# Reading antibody edits against a RelE/StbE toxin

An arginine, with its long stem and positively charged tip, sits on a helix of the target, a RelE/StbE family addiction module toxin from bacteria. The binder is an antibody Fv whose starting design has no reliably modelled position on the toxin.

Target sequence: MKPNRKQINYSIEFLSSAAKEFRKLSLEVKHSLVDPINSLGINPYSHKSKKLANSDLYRIRVGDYRVVYYTNDKDKIVVITKIGHRKEVYK

Starting design: VH: EVQLVQSGAEVKKPGESLKISCKASGYTLSGYWIGWVRQMPGKGLEWMGIILLDDSDIRYSPSFQGQVTISADKSISTAYLQWSSLKASDTAMYYCAREAKFNPGLAYWGQGTLVTVSS VL: DIQMTQSPSSLSASVGDRVTITCQASQDIKYELNWYQQKPGKAPKLLIYDAKFLQTGVPSRFSGSGSGTDFTLTISSLQPEDIATYYCQQVYDKNGRTFGQGTKVEIK

The two are predicted to dock like this:
Amino acid sequence: MKPNRKQINYSIEFLSSAAKEFRKLSLEVKHSLVDPINSLGINPYSHKSKKLANSDLYRIRVGDYRVVYYTNDKDKIVVITKIGHRKEVYK
Amino acid sequence: EVQLVQSGAEVKKPGESLKISCKASGYTLSGYWIGWVRQMPGKGLEWMGIILLDDSDIRYSPSFQGQVTISADKSISTAYLQWSSLKASDTAMYYCAREAKFNPGLAYWGQGTLVTVSS
Amino acid sequence: DIQMTQSPSSLSASVGDRVTITCQASQDIKYELNWYQQKPGKAPKLLIYDAKFLQTGVPSRFSGSGSGTDFTLTISSLQPEDIATYYCQQVYDKNGRTFGQGTKVEIK
């Protein structure tokens, strides 16, 4: 049994603006976002993640919604910067 | 590893002021909500109010509006509850608690601060 | 101001019993209700959020149900460590997130 598997566990934090955005979402949308956001704590660089052009930001998709974040690998933090409907989150 | 550490027990007289604190530790940014809950001796829980730690959104229960001041200092991840003039009826255990990341449930609780106000 | 009424105010049950606690809101609060457990001398602990979702680390014998005005916390098989006072809390009113009066659960 090889013990070399490294589990990376990032803490998930929100900017104040993202916390307010999340709180405004409908209950059903909030529930749908929980597992995807928590999965960023296991691996914020999975194949579901897309690095946004000309930035240090990443995003994941959940239905019609997008979660935008950056990482601090030194401190093992994922910082959620924006949550919103795909028509509104990027512009 | 979120921990909420409250300031120590207080014994005060009516009319005195008091400010108690709740310090969050761990990697916590200002994007989370800290609530205050009163529990009078032998009684149930009472929601007092809540603050977003960046001090941009403060909400009070109607029963506590104007009776206490809730504030925060985001630079040290600390929330405060304060009275300008204590009454004997303010004798209680005071808890701070942080909302969960994804819901308004109070998922993390301080150890409580016992405030005793007597002549 | 939304009133939350718990029933019963206290109960005694045997280890292994199914225990049911109810909470009634004075108005429609959708699913915006939480349940807490408080053991003597301890801070409360979140059990259930948004009526039916288990908080991380809470045993599966706890479950929540209901919507609108009528909500239920169920302990499917009471254990000795479940001796506590249980509180519901509505969070529908952002400025008045009132708790119920509590239900004390004891082992007989």
């Amino acid at each position: 049994m090889k013990p070399n598997r490294k589990q990376i566990n990032y803490s998930i934090e929100f900017l104040s603006s993202a916390a307010k955005e999340f709180r405004k979402l409908s209950l059903e949308v909030k529930h749908s976002l929980v597992d995807p956001i928590n999965s960023l704590g296991i691996n914020p660089y999975s194949h579901k993640s897309k690095k946004l052009a000309n930035s240090d930001l990443y995003r994941i998709r959940v239905g019609d919604y997008r979660v935008v974040y950056y990482t601090n690998d030194k401190d093992k933090i994922v910082v959620i910067t924006k949550i919103g409907h795909r028509k509104e989150v990027y512009k | 590893e979120v921990q909420l550490v409250q300031s120590g027990a207080e014994v005060k007289k009516p009319g005195e002021s008091l400010k108690i604190s709740c310090k969050a530790s761990g990697y916590t940014l200002s994007g989370y909500w800290i609530g205050w809950v009163r529990q009078m001796p032998g009684k149930g829980l009472e929601w007092m109010g809540i603050i977003l730690l960046d001090d941009s959104d403060i909400r009070y229960s109607p029963s506590f509006q104007g009776q206490v001041t809730i504030s925060a200092d985001k630079s040290i991840s600390t929330a405060y509850l304060q009275w300008s003039s204590l009454k004997a009826s303010d004798t209680a255990m005071y808890y701070c608690a942080r909302e969960a990341k994804f819901n308004p449930g109070l998922a993390y609780w301080g150890q409580g601060t016992l405030v005793t106000v007597s002549s | 101001d939304i009133q939350m009424t718990q029933s019963p105010s206290s109960l005694s049950a045997s280890v292994g019993d199914r225990v049911t606690i109810t909470c009634q809101a004075s108005q429609d609060i959708k699913y915006e209700l939480n349940w807490y457990q408080q053991k003597p001398g301890k801070a409360p602990k979140l059990l259930i959020y948004d009526a039916k979702f288990l908080q991380t680390g809470v045993p599966s014998r706890f479950s929540g149900s209901g919507s609108g005005t009528d909500f239920t916390l169920t302990i499917s098989s009471l254990q000795p460590e479940d001796i506590a006072t249980y509180y519901c809390q509505q969070v529908y009113d952002k400025n008045g997130r009132t708790f119920g009066q509590g239900t004390k659960v004891e082992i007989k």

All structures and binding effects here are computed, and only experiments could confirm them. Binder residues are marked VH or VL, and numbering is sequential along each chain. Each variant is made from, and compared with, the current lead.

## VH E99L

Could VH E99L weaken the interaction with the target?

Prediction: Yes, it likely weakens it. Leucine replaces an acid in CDR-H3, but neither design docks convincingly, so contacts cannot explain the loss. The starting design remains the current lead.

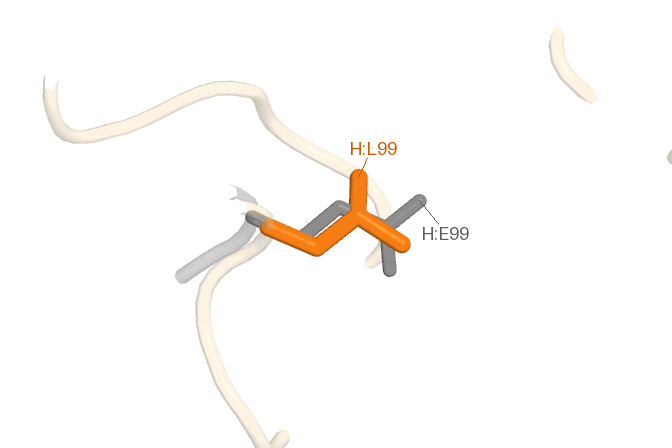
VH E99L, with the old binder laid onto the new pose, shows the old side chain in gray and the new in orange; target residues, blue in close-ups, are too distant to appear. The close-ups each come from a single predicted structure, whose polar contacts are dashed; only those that persist from model to model count as bonds in the text.

## VL Y31F

Is VL Y31F likely to make the binder stickier toward the target?

Prediction: Yes, likely stickier, and it becomes the current lead. With this CDR-L1 hydroxyl gone, a credible pose emerges in which VL F31 grazes target L27. Phenylalanine suits a nonpolar neighbor, but so faint a contact hardly explains the gain.

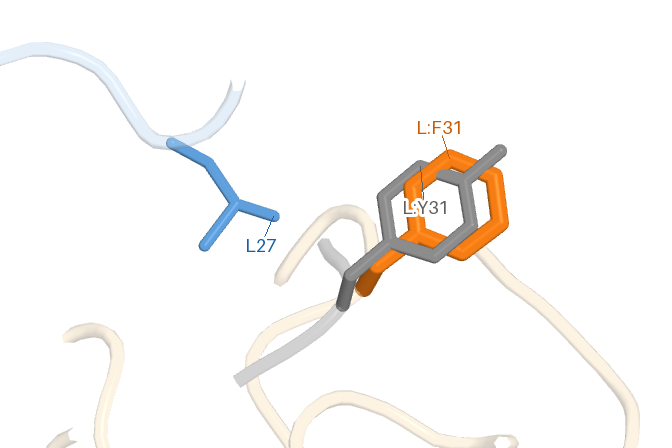
VL Y31F is shown with target L27.

## VH G31I

Is the VH G31I variant likely to gain or lose affinity?

Prediction: Likely to lose a great deal. The CDR-H1 glycine lightly brushes target F14, L15, S16 and A19, whereas isoleucine leaves the pose uncertain. There is probably no room for a branched side chain.

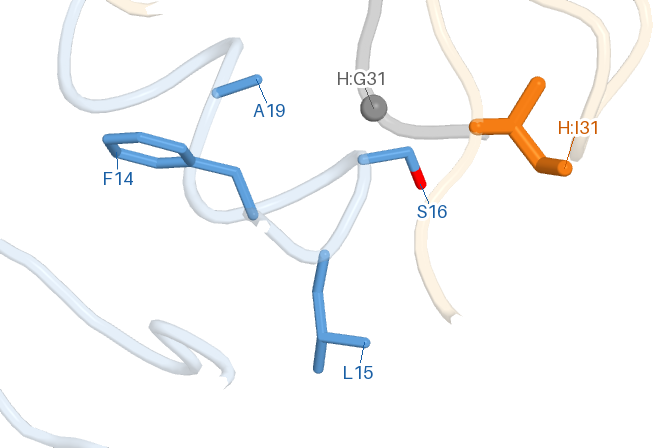
VH G31I is shown with target F14, L15, S16 and A19.

## VH I50F

Could VH I50F weaken the interaction?

Prediction: Yes, likely by a wide margin. The CDR-H2 isoleucine just reaches target R23, and with phenylalanine the binder has no dependable placement. The larger ring may crowd the arginine's surroundings.

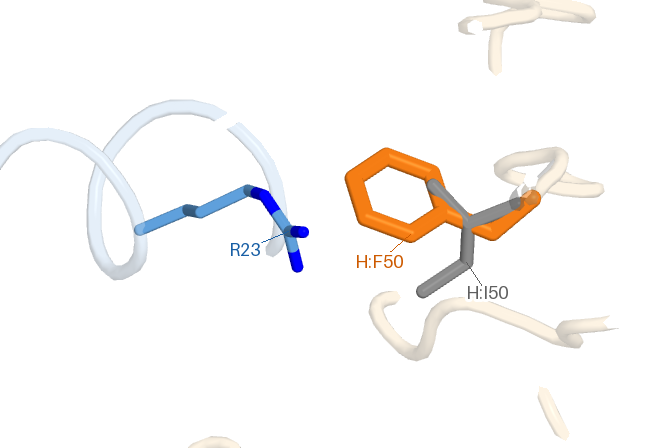
VH I50F, laid onto the earlier pose, appears with target R23.

## VH Y32G

Is VH Y32G likely to make the binder stickier?

Prediction: No, likely far less sticky. The CDR-H1 tyrosine hydrogen-bonds to target E13, and the glycine variant finds no clear pose. Losing the bond, the ring's support of the loop, or both could be responsible.

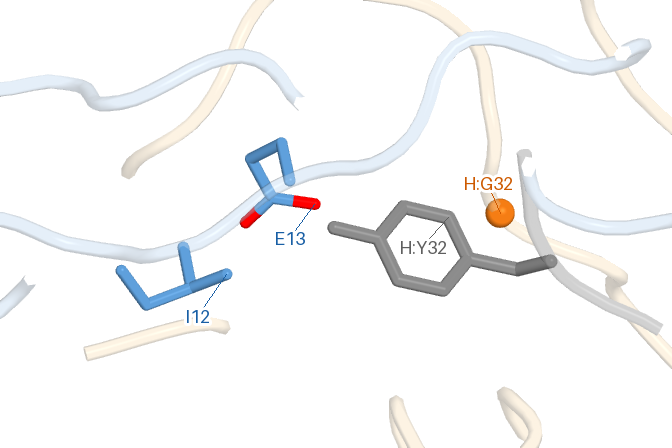
VH Y32G is shown with target I12 and E13.

## VH F102L

Should the VH F102L variant gain or lose affinity?

Prediction: Likely to lose heavily. This CDR-H3 phenylalanine nestles against target F14, F22, V34, I37 and N38, a largely hydrophobic patch spanning strand and helix. Leucine gives no settled pose, suggesting that the patch needs the ring's size and shape as well as its hydrophobicity.

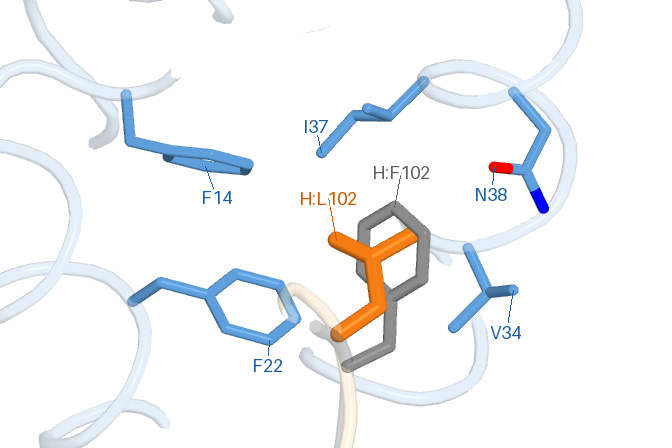
VH F102L appears with target F14, F22, V34, I37 and N38.

## VH E99Q

Could VH E99Q weaken the interaction?

Prediction: Yes, likely severely. In the current lead, VH E99 forms a salt bridge with target R23. Glutamine has a similar shape but no charge, and the docking becomes unreliable. Since leucine also fares worse here, the negative charge appears to matter.

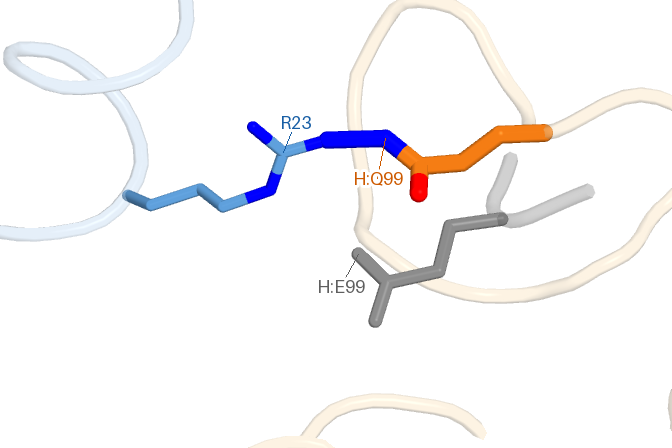
VH E99Q is shown with target R23.

## VH Y32I

Is VH Y32I likely to make the binder stickier?

Prediction: No, likely much less sticky. Isoleucine cannot reproduce the tyrosine's hydrogen bond to target E13, and no trustworthy pose remains. Nonpolar bulk alone seems a poor substitute for the ring.

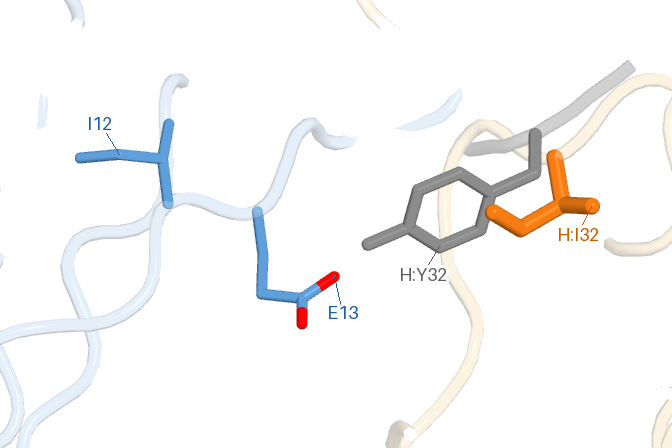
VH Y32I appears with target I12 and E13.

## VH P104E

Is the VH P104E variant likely to gain or lose affinity?

Prediction: Likely to gain, and the edit carries forward. The CDR-H3 proline has no consistent target contact, while glutamate rests against target R23 and forms salt bridges with both it and target K30. An acid plausibly complements this positively charged helical surface.

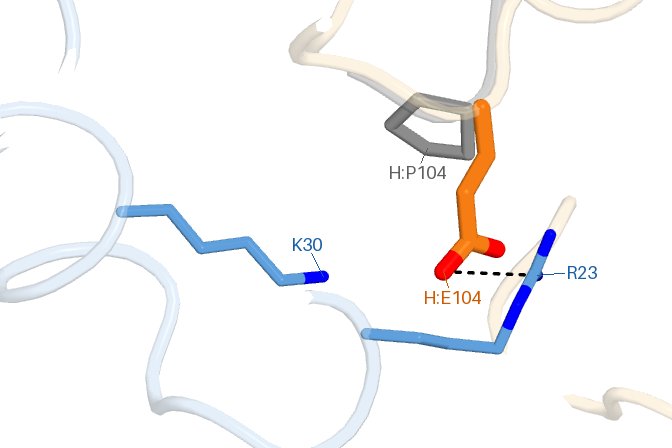
VH P104E is shown with target R23 and K30.

## VH Y32L

Could VH Y32L weaken the interaction?

Prediction: Yes, likely by a lot. VH Y32 no longer touches the target consistently in the current lead, yet leucine still unsettles the pose. Taken with glycine and isoleucine, this suggests that tyrosine does more than hydrogen-bond, perhaps holding CDR-H1 in shape.

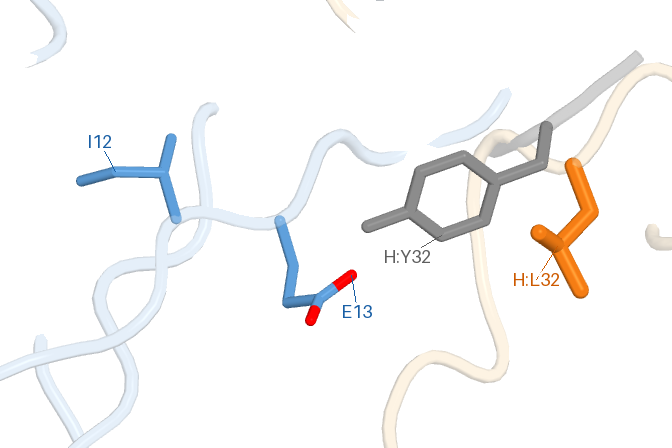
VH Y32L is shown with target I12 and E13.

## VH L52I

Is VH L52I likely to make the binder stickier?

Prediction: No, likely far less sticky. The CDR-H2 leucine lies against target S16 and K20, but its isomer yields no convincing complex. Branching closer to the backbone may spoil a snug fit.

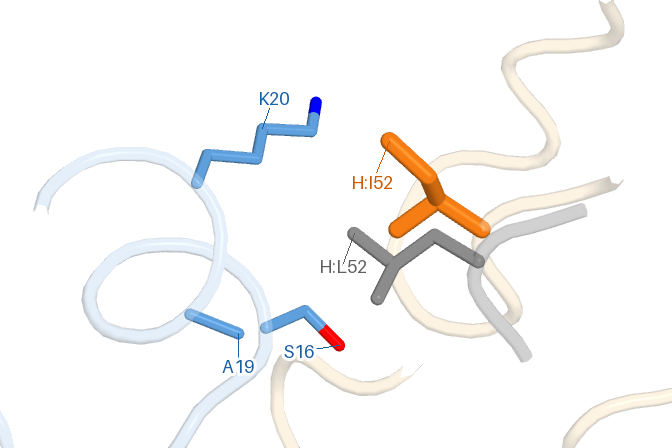
VH L52I, laid onto the earlier pose, appears with target S16, A19 and K20.

## VH K101L

Should the VH K101L variant gain or lose affinity?

Prediction: Likely to gain, making it the current lead. The CDR-H3 lysine contacts target F14 and hydrogen-bonds to the backbone of target I12. Leucine packs against both residues, probably a better match for their nonpolar side chains, and its backbone bonds to target R23.

Elsewhere, VH T28 and the VH L29 backbone gain hydrogen bonds to target E13, and the VH A100 backbone gains one to target R23. VH E104 loses both salt bridges, while the like charges of VL R97 and target R23 separate. The benefit may therefore reflect a broader resettling.

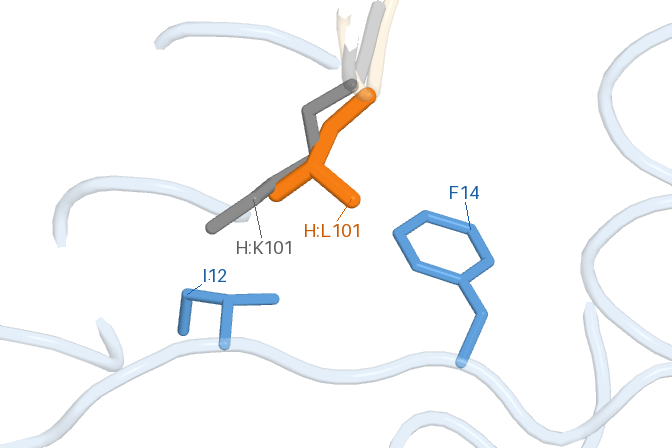
VH K101L is shown with target I12 and F14.

## VH L29G

Could VH L29G weaken the interaction?

Prediction: Unlikely; it should strengthen it, and the edit is kept. Glycine gives up the leucine's packing against target E13 and V79 but retains the backbone hydrogen bond to E13. VH Y27 now leans on target E13 and bonds to the target F14 backbone, and VH W33 meets target A19, although VH L101 loses its backbone bond to target R23. A small, flexible residue may let CDR-H1 settle better along the strand.

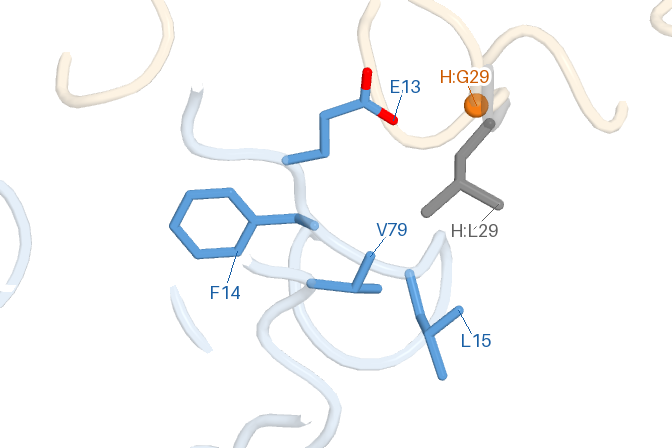
VH L29G appears with target E13, F14, L15 and V79.

## VH T28R

Is VH T28R likely to make the binder stickier?

Prediction: No, likely less sticky. In CDR-H1, arginine exchanges threonine's backbone and side-chain hydrogen bonds to target E13 for packing and a salt bridge, still touching target I77. VH D55 and D57 gain salt bridges to target K20, but hydrogen bonds vanish from VH S30 to target S16 and from VH S56 to target K20. The added charge pairs apparently do not repay the lost network.

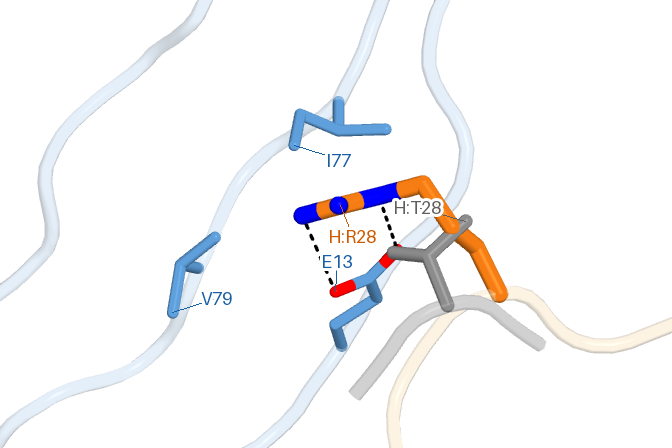
VH T28R is shown with target E13, I77 and V79.

## VH G31D

Is the VH G31D variant likely to gain or lose affinity?

Prediction: Likely to lose a great deal. Glycine skims target F14, L15, S16 and A19, and aspartate leaves the docking unresolved. Since an acid and a hydrophobe both do badly here, lack of space is the simplest inference.

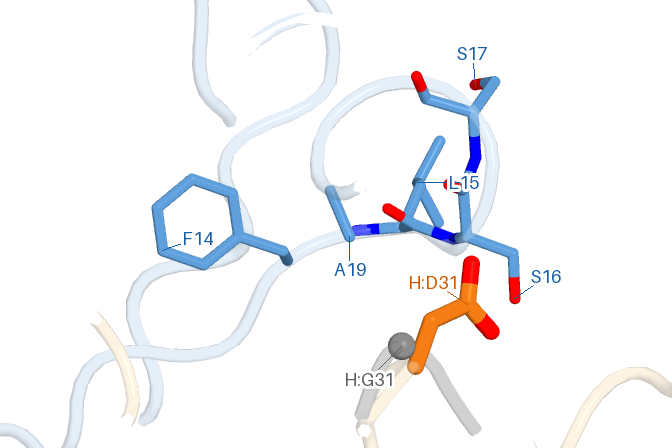
VH G31D, laid onto the earlier pose, appears with target F14, L15, S16, S17 and A19.

## VL F53Y

Could VL F53Y weaken the interaction?

Prediction: Unlikely; it should stay similar. Either ring in CDR-L2 rests on target H31, so the hydroxyl seems tolerated. VH W33 loses its packing against target A19 and K20 without evident net cost. The current lead stands.

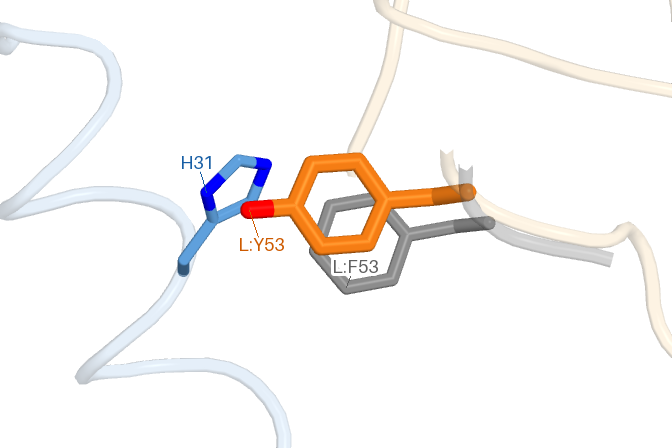
VL F53Y is shown with target H31.

## VH F102Y

Is VH F102Y likely to make the binder stickier?

Prediction: No, likely far less sticky. Tyrosine keeps the contacts with target F14, F22, V34, I37 and N38 and even hydrogen-bonds to N38, so contacts alone do not explain the drop. Burying a hydroxyl in this mostly nonpolar patch may cost more than the bond returns.

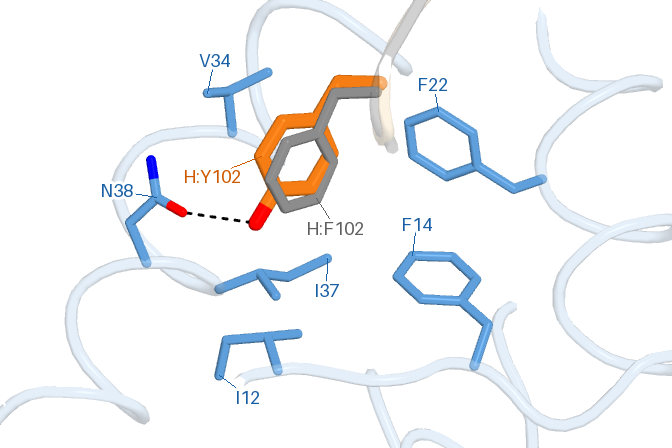
VH F102Y appears with target I12, F14, F22, V34, I37 and N38.

## VH L101M

Should the VH L101M variant gain or lose affinity?

Prediction: Likely neither; affinity probably holds. Methionine covers target I12 and F14 as leucine does, though VH T28 slips off target I77. Either nonpolar side chain seems adequate, and the current lead keeps leucine.

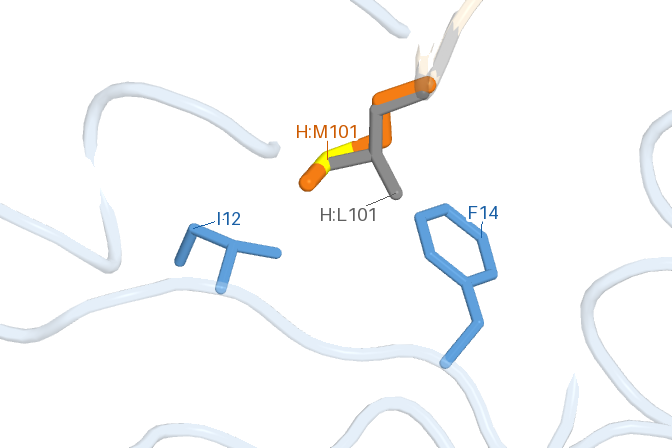
VH L101M is shown with target I12 and F14.

## What this target wants

The best design is VL Y31F + VH P104E + VH K101L + VH L29G. It is predicted to bind far better than the start, with a confidently modelled interface.

Final design: VH: EVQLVQSGAEVKKPGESLKISCKASGYTGSGYWIGWVRQMPGKGLEWMGIILLDDSDIRYSPSFQGQVTISADKSISTAYLQWSSLKASDTAMYYCAREALFNEGLAYWGQGTLVTVSS VL: DIQMTQSPSSLSASVGDRVTITCQASQDIKFELNWYQQKPGKAPKLLIYDAKFLQTGVPSRFSGSGSGTDFTLTISSLQPEDIATYYCQQVYDKNGRTFGQGTKVEIK

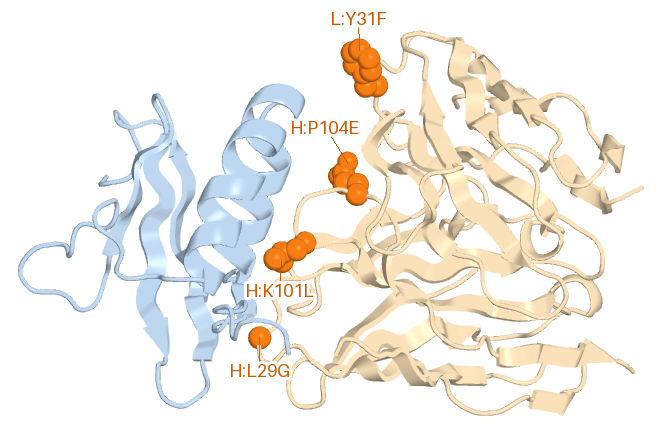
The final complex shows the target in pale blue and the binder in pale orange, with side chains that differ from the start as orange spheres.

The predictions favor a CDR-H3 that combines hydrophobic packing with negative charge. Phenylalanine at VH 102 fits the patch around target F14 and F22, while leucine or methionine at VH 101 covers target I12 and F14. Glutamates at VH 99 and 104 both pair with target R23 in the final model, although the like charge of VL R97 is again nearby.

In CDR-H1, they favor glycine at VH 29 and 31, tyrosine at VH 32, and hydrogen bonds from VH Y27, T28 and S30 to target F14, E13 and S16, respectively. VH W33 and L52 pack along the target helix, where VH D54 and S56 add hydrogen bonds. VL D50 and an aromatic ring at VL 53 meet target H31, and phenylalanine is preferred to tyrosine at VL 31.

The predictions argue against neutralizing VH E99, enlarging VH G31 or I50, replacing VH Y32, or trading the hydrogen bonds of VH T28 for a salt bridge. Even conservative edits at VH L52 and F102 carry a large predicted cost.